# Nanobody variants against a DUF3791 domain-containing protein

The target is a DUF3791 domain-containing protein from Bacteroidaceae.

Target sequence: MTDEARQNILDEKFSHIIVALSEQHNISIEQAMDIFYNSTTSQLIEEGVADLHCRSSKYLADVIWDEYMANETNQNTNNKEF

Starting nanobody, numbered sequentially along the chain: EVQLVESGGGLVQPGGSLRLSCAASGRTFGNRAMAWYRQAPGKGRELVAGISSSGDTDYADSVKGRFTISRDNAKNTLYLQMNSLRPEDTAVYYCAAANPNLVYLLLDHPSIVDYWGQGTLVTVSS

Predicted structure:
Amino acid sequence: MTDEARQNILDEKFSHIIVALSEQHNISIEQAMDIFYNSTTSQLIEEGVADLHCRSSKYLADVIWDEYMANETNQNTNNKEF
Amino acid sequence: EVQLVESGGGLVQPGGSLRLSCAASGRTFGNRAMAWYRQAPGKGRELVAGISSSGDTDYADSVKGRFTISRDNAKNTLYLQMNSLRPEDTAVYYCAAANPNLVYLLLDHPSIVDYWGQGTLVTVSS
Repeated sequence: MTDEARQNILDEKFSHIIVALSEQHNISIEQAMDIFYNSTTSQLIEEGVADLHCRSSKYLADVIWDEYMANETNQNTNNKEF
Repeated sequence: EVQLVESGGGLVQPGGSLRLSCAASGRTFGNRAMAWYRQAPGKGRELVAGISSSGDTDYADSVKGRFTISRDNAKNTLYLQMNSLRPEDTAVYYCAAANPNLVYLLLDHPSIVDYWGQGTLVTVSS
């Protein structure tokens, strides 16, 4: 598989995950893109770790949302004003 | 900040049982995969058991059938019930919290662990 063909397949998968994130959690596509591309999970998918790219887009959206919620709690704690 | 505090370690004879607890602070326990790792003297750290936020589990082959991981999401507490203990189970046991919540990555990709406890020593000896 060429690098270009591989990237096209990943780009299509990414768009399906982003749409799933948006639909599952009632957020804009813009917000879903920001959450997806800032996730560790998206990097693991791109690297081919544990064949994550073979999981459904809805499953991966749930994983990414859980990751985002875990990080959001930490960021809010770290960003609290004194 | 997330803090992980282990308890329940000690000296036990072969065939005995121990229950380890890990109290987590913060709001992140329920969205994370949680795990127990252990490190024996002179050896590398290895996964013992992991549990996802929804309760899916994964166990090292060496402890299957003897150890049970569980979590109480209301109390932010992780448990490890250790039965039929053997001398080779002697190690420092570490509580771990991982993100993303992917329990099956814990064996080969422990880099997803972002918080570690300080460990509790379990010694199995006659």

All structures and outcomes described here are computed predictions, and none has been measured in an experiment.

## 1. N99T

Asn99, in the binder's CDR3, lies against target Glu67 and hydrogen-bonds to its backbone and to target Asn71. Adding N99T to the binder should weaken binding. The variant cannot be placed reliably on the target. The shorter, branched threonine may fail to reach asparagine's partners, and the starting design is retained.

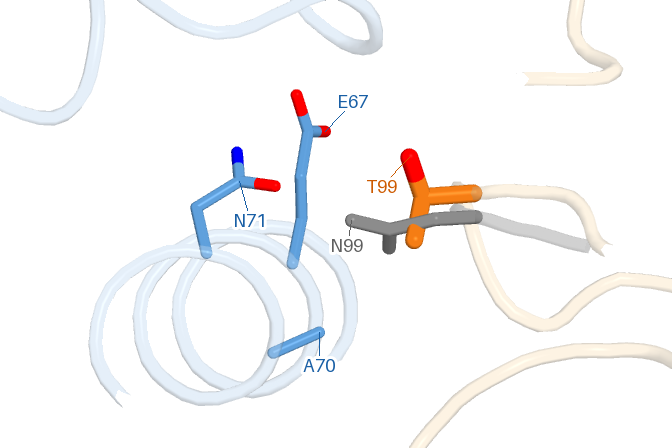
N99T beside target Glu67, Ala70 and Asn71, with the old side chain in gray, the new one in orange and target residues in blue. Here and below, any dashes link polar atoms that lie close in one sampled model; the description keeps to bonds found in a majority of the models.

## 2. N31H

Binder Asn31, in CDR1, touches target Ala70. Against this target, N31H is a probable improvement. His31 keeps that contact, extends along the helix to target Asp66 and Met69, and hydrogen-bonds to Asp66. The larger polar ring seems to gain enough to offset a lost contact between binder Pro100 and target Leu44. N31H is carried forward.

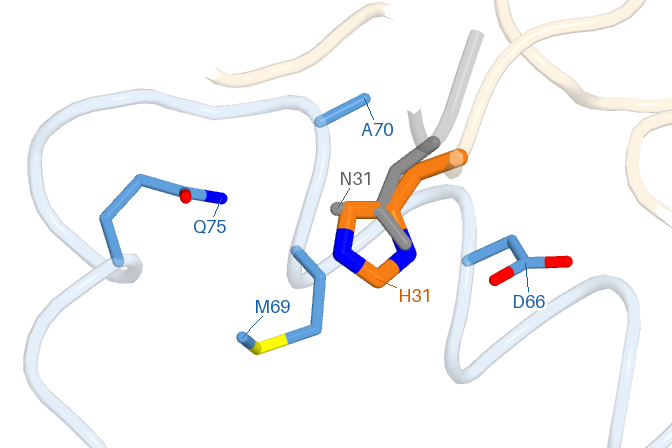
N31H with target Asp66, Met69 and Ala70.

## 3. L102Q

Binder Leu102, in CDR3, rests on a hydrophobic patch formed by target Leu52, Tyr59 and Val63. The complex bearing L102Q is likely looser than that of the best design so far. Gln102 keeps Val63 and hydrogen-bonds to Tyr59 but leaves Leu52. The binder shifts: its Tyr104 gains target Ala50, Leu52 and a hydrogen bond to Tyr59, while its Thr28 and Pro100 lose target Ala70 and Glu67, respectively. The new contacts apparently cannot replace leucine's nonpolar fit, and Leu102 stays.

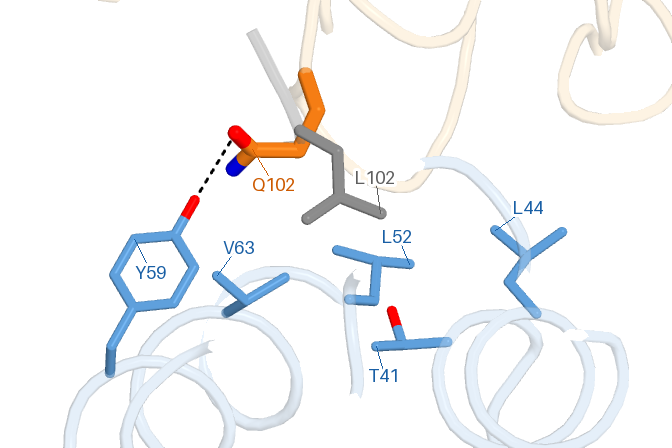
L102Q with target Leu52, Tyr59 and Val63.

## 4. N101R

Binder Asn101, in CDR3, hydrogen-bonds to target Asp66. Consider N101R, which is predicted to worsen binding greatly. No dependable binding arrangement emerges. Although arginine complements aspartate in charge, it is probably too long for a site that suits a compact amide. Asn101 is retained.

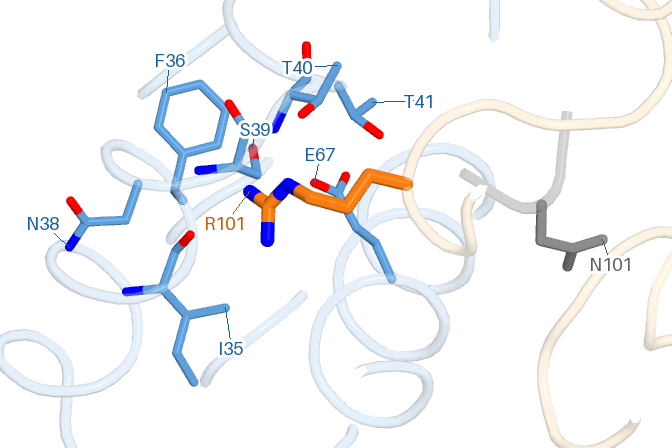
N101R overlaid on the earlier design's pose, with target residues including Thr40, Thr41 and Glu67.

## 5. N99H

In the best design so far, binder Asn99 sits against target Glu67. Under N99H, the interface is expected to become much weaker. The variant's position on the target is uncertain. Histidine can form hydrogen bonds, but its ring may not fit the space that asparagine occupies. The mutation is dropped.

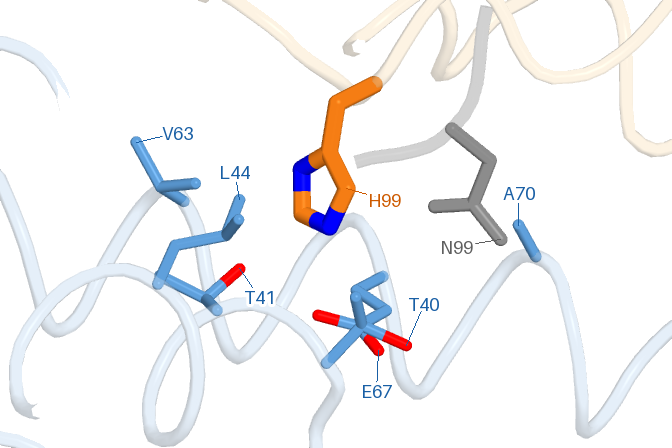
N99H with target residues including Thr40, Val63, Glu67 and Ala70.

## 6. R27H and P100N

Binder Arg27, in CDR1, hydrogen-bonds to target Asn76, and binder Pro100, in CDR3, contacts target Thr40 and Glu67. The binder is altered by R27H and P100N. Its predicted grip is thereby greatly loosened. New contacts cannot be assigned with confidence. Losing arginine's reach or proline's rigidity could be responsible, but the pair does not separate these effects. Neither mutation is kept.

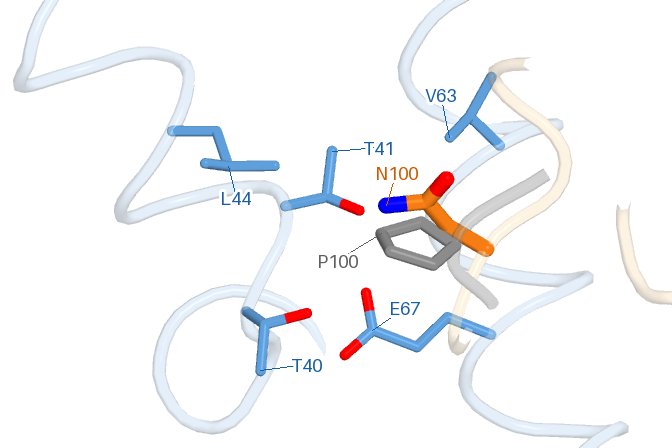
P100N with target Thr40, Thr41, Leu44, Val63 and Glu67.

## 7. N99D

This mutation turns the amide of binder Asn99, next to target Glu67, into a carboxylate. Adding N99D should make binding far weaker. The model finds no convincing placement for the variant. Aspartate is nearly the same size as asparagine, so repulsion from the acidic helix or loss of a hydrogen-bond donor is a plausible cause. Asn99 stays.

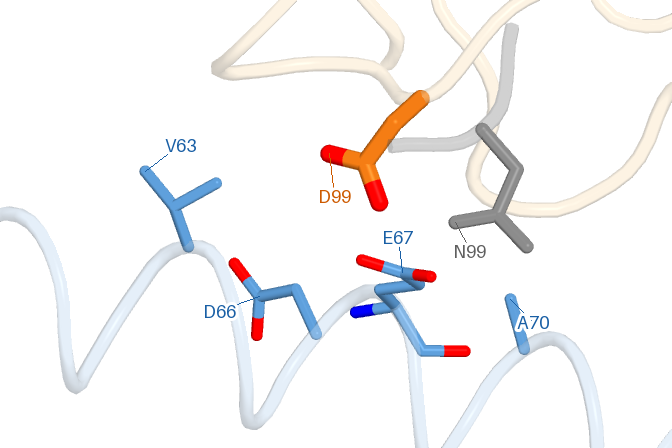
N99D with target Val63, Asp66, Glu67 and Ala70.

## 8. L102N and Y104H

In CDR3, binder Leu102 covers target Leu52, Tyr59 and Val63, whereas binder Tyr104 only grazes target Arg55. Together, L102N and Y104H are a probable severe impairment. The geometry of the complex is unresolved. A polar residue on the hydrophobic patch would be unfavorable, consistent with L102Q, although Y104H may also contribute. Both are discarded.

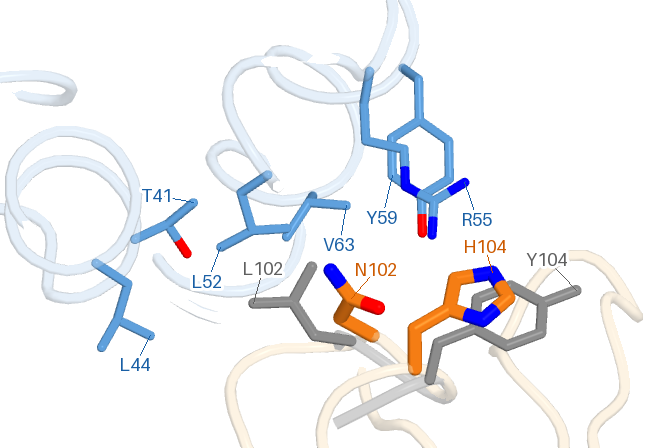
L102N and Y104H with target Leu52, Arg55, Tyr59 and Val63.

## 9. R32Y and N99R

Binder Arg32, in CDR1, leans on target Ala70 and hydrogen-bonds to its backbone, while binder Asn99 adjoins target Glu67. The complex bearing R32Y and N99R is likely far looser than that of the best design so far. No trustworthy set of contacts results. The other substitutions at position 99 suggest that losing asparagine could suffice, but the effect of R32Y is not isolated. Neither is carried forward.

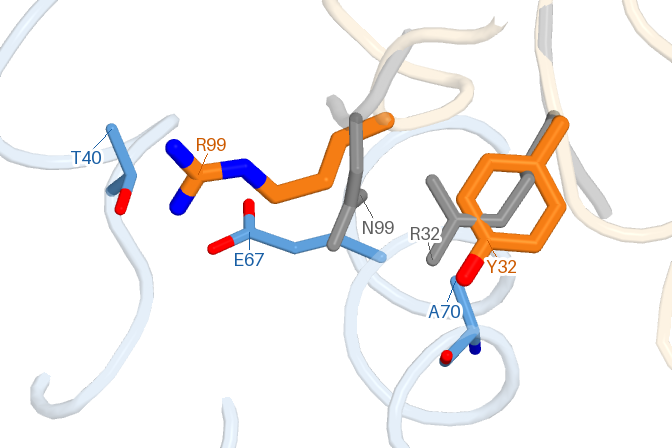
N99R and R32Y overlaid on the earlier design's pose, with target Thr40, Glu67 and Ala70.

## 10. R32H and Y104M

Binder Arg32 engages target Ala70, including its backbone, and binder Tyr104 brushes target Arg55. Consider R32H with Y104M, a pair predicted to worsen binding sharply. The binder has no well-defined placement. Histidine may be too short to preserve the backbone hydrogen bond, though a cost from methionine cannot be excluded. Both mutations are dropped.

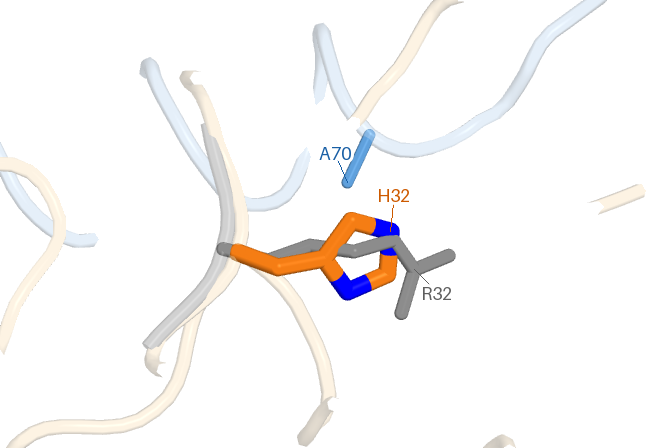
R32H overlaid on the earlier design's pose, with target Ala70.

## 11. N101A

This mutation replaces binder Asn101, a hydrogen-bond partner of target Asp66. Under N101A, the modelled interface becomes much weaker. Ala101 makes no persistent contact with the target. Because alanine is unlikely to crowd the site, the result suggests that the amide itself matters. Asn101 is retained.

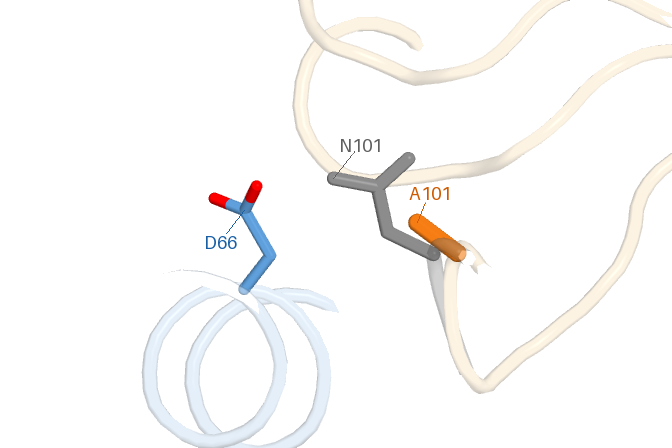
N101A with target Asp66.

## 12. S53T

Binder Ser53, in CDR2, also hydrogen-bonds to target Asp66. The binder is altered by S53T. Its computed grip on the target is thereby tightened. Thr53 makes the same hydrogen bond, so the contacts do not explain the gain. The added methyl group may help hold the hydroxyl in position. S53T joins N31H in the best design so far.

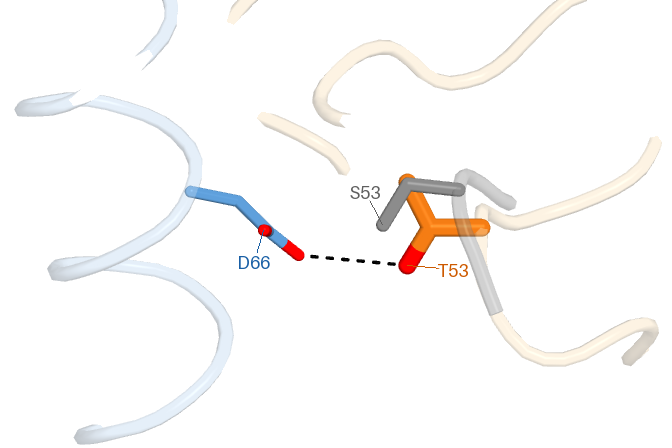
S53T with target Asp66.

## 13. Y104P and L107R

Binder Tyr104 has only marginal contact with target Arg55, and binder Leu107, also in CDR3, has no consistent target partner. Adding Y104P and L107R should make binding tighter. Pro104 settles against Arg55, while Arg107 still lacks a lasting contact. Proline may steady the loop in a favorable shape, and arginine may complement the target's overall negative charge, but neither can be credited alone. Both are carried forward.

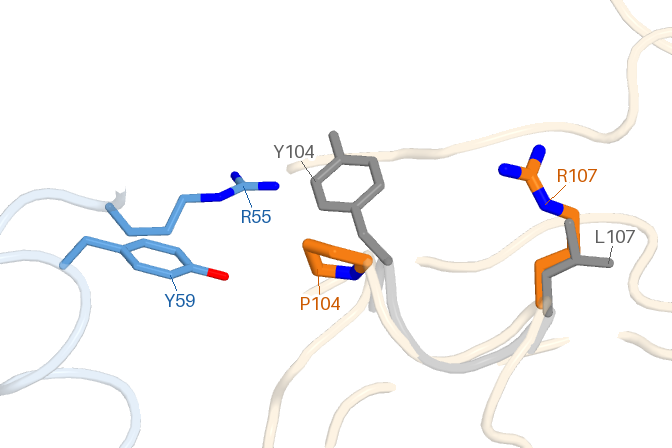
Y104P and L107R with target Arg55 and Tyr59.

## 14. L105G

Binder Leu105, in CDR3, nestles against target Val49, Ala50 and Leu52. On this target, L105G is a probable major impairment. Gly105 does not engage the target, and binder Leu102 and Pro104 lose target Tyr59 and Arg55, respectively, although binder Pro100 gains target Thr41 and Glu67. Glycine probably both removes a hydrophobic anchor and slackens the loop. Leu105 stays.

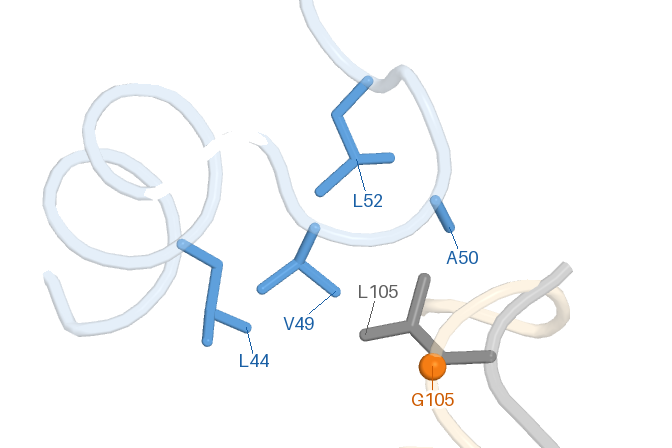
L105G with target Leu44, Val49, Ala50 and Leu52.

## 15. N101G

This mutation removes the side chain through which binder Asn101 hydrogen-bonds to target Asp66. The complex bearing N101G is likely much looser than that of the best design so far. Its arrangement cannot be predicted reliably. As with arginine and alanine, loss of a well-placed amide is a plausible reason, perhaps compounded by glycine's flexibility. The mutation is not kept.

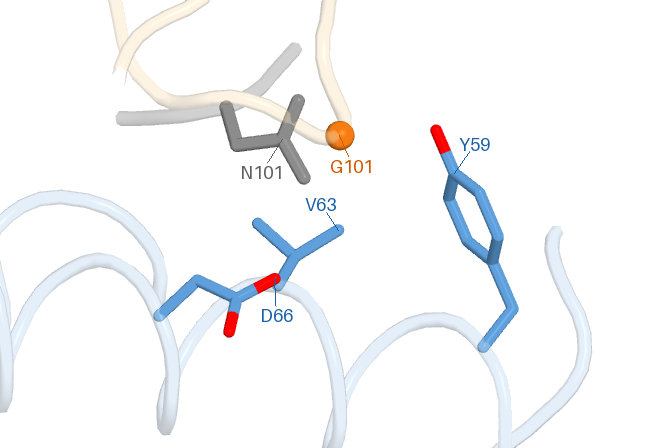
N101G with target Tyr59, Val63 and Asp66.

## 16. P104I

Binder Pro104 lies against target Arg55. Consider P104I, which is expected to leave binding about the same. Ile104 contacts target Leu52 instead, while binder Leu105 loses target Val49 and Ala50, and binder Thr28 loses target Ala70. The gain and losses may roughly cancel, which suggests that proline is not essential here. Pro104 is retained.

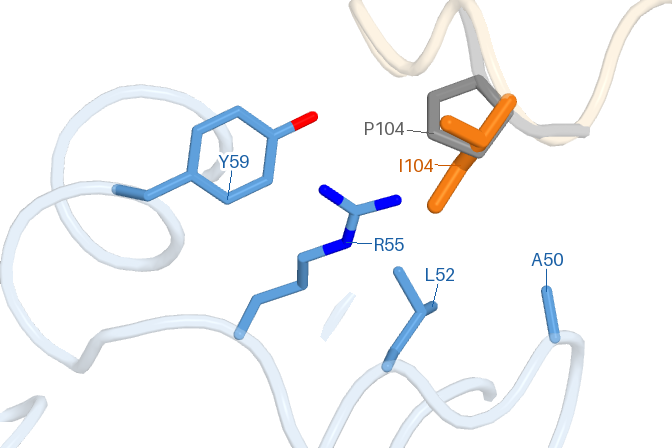
P104I with target Ala50, Leu52, Arg55 and Tyr59.

## Final design and interface preferences

The best design overall carries N31H, S53T, Y104P and L107R, and is predicted to bind far better than the starting nanobody, with a confidently modelled interface.

Final sequence: EVQLVESGGGLVQPGGSLRLSCAASGRTFGHRAMAWYRQAPGKGRELVAGISTSGDTDYADSVKGRFTISRDNAKNTLYLQMNSLRPEDTAVYYCAAANPNLVPLLRDHPSIVDYWGQGTLVTVSS

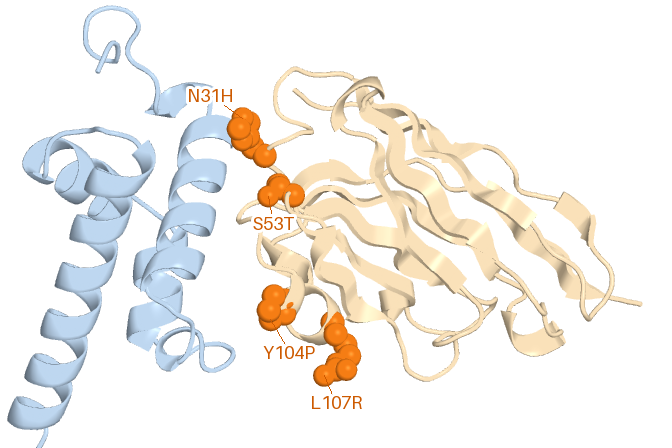
The whole final complex, with the target in pale blue, the binder in pale orange and side chains that differ from the start as orange spheres.

The predictions favor a binder that surrounds target Asp66 with hydrogen-bond partners: His31 from CDR1, Thr53 from CDR2 and Asn101 from CDR3. His31 also covers target Met69 and Ala70, with binder Thr28 and Arg32 resting on the latter. Nearby, binder Asn99 meets target Glu67 and hydrogen-bonds to target Asn71. Positions 99 and 101 appear to need a compact, neutral amide, since every replacement tried fares worse, including arginine despite the neighboring acidic residues.

The predictions also favor leucines at binder positions 102 and 105, covering the hydrophobic surface formed by target Val49, Ala50, Leu52, Tyr59 and Val63. Binder position 104 accepts proline or isoleucine in a design carrying Arg107. Polar side chains at 102 and removal of the side chain at 105 are disfavored. Binder Arg27, Arg32 and Pro100 are also worth keeping, although the predicted cost of replacing them comes only from paired mutations.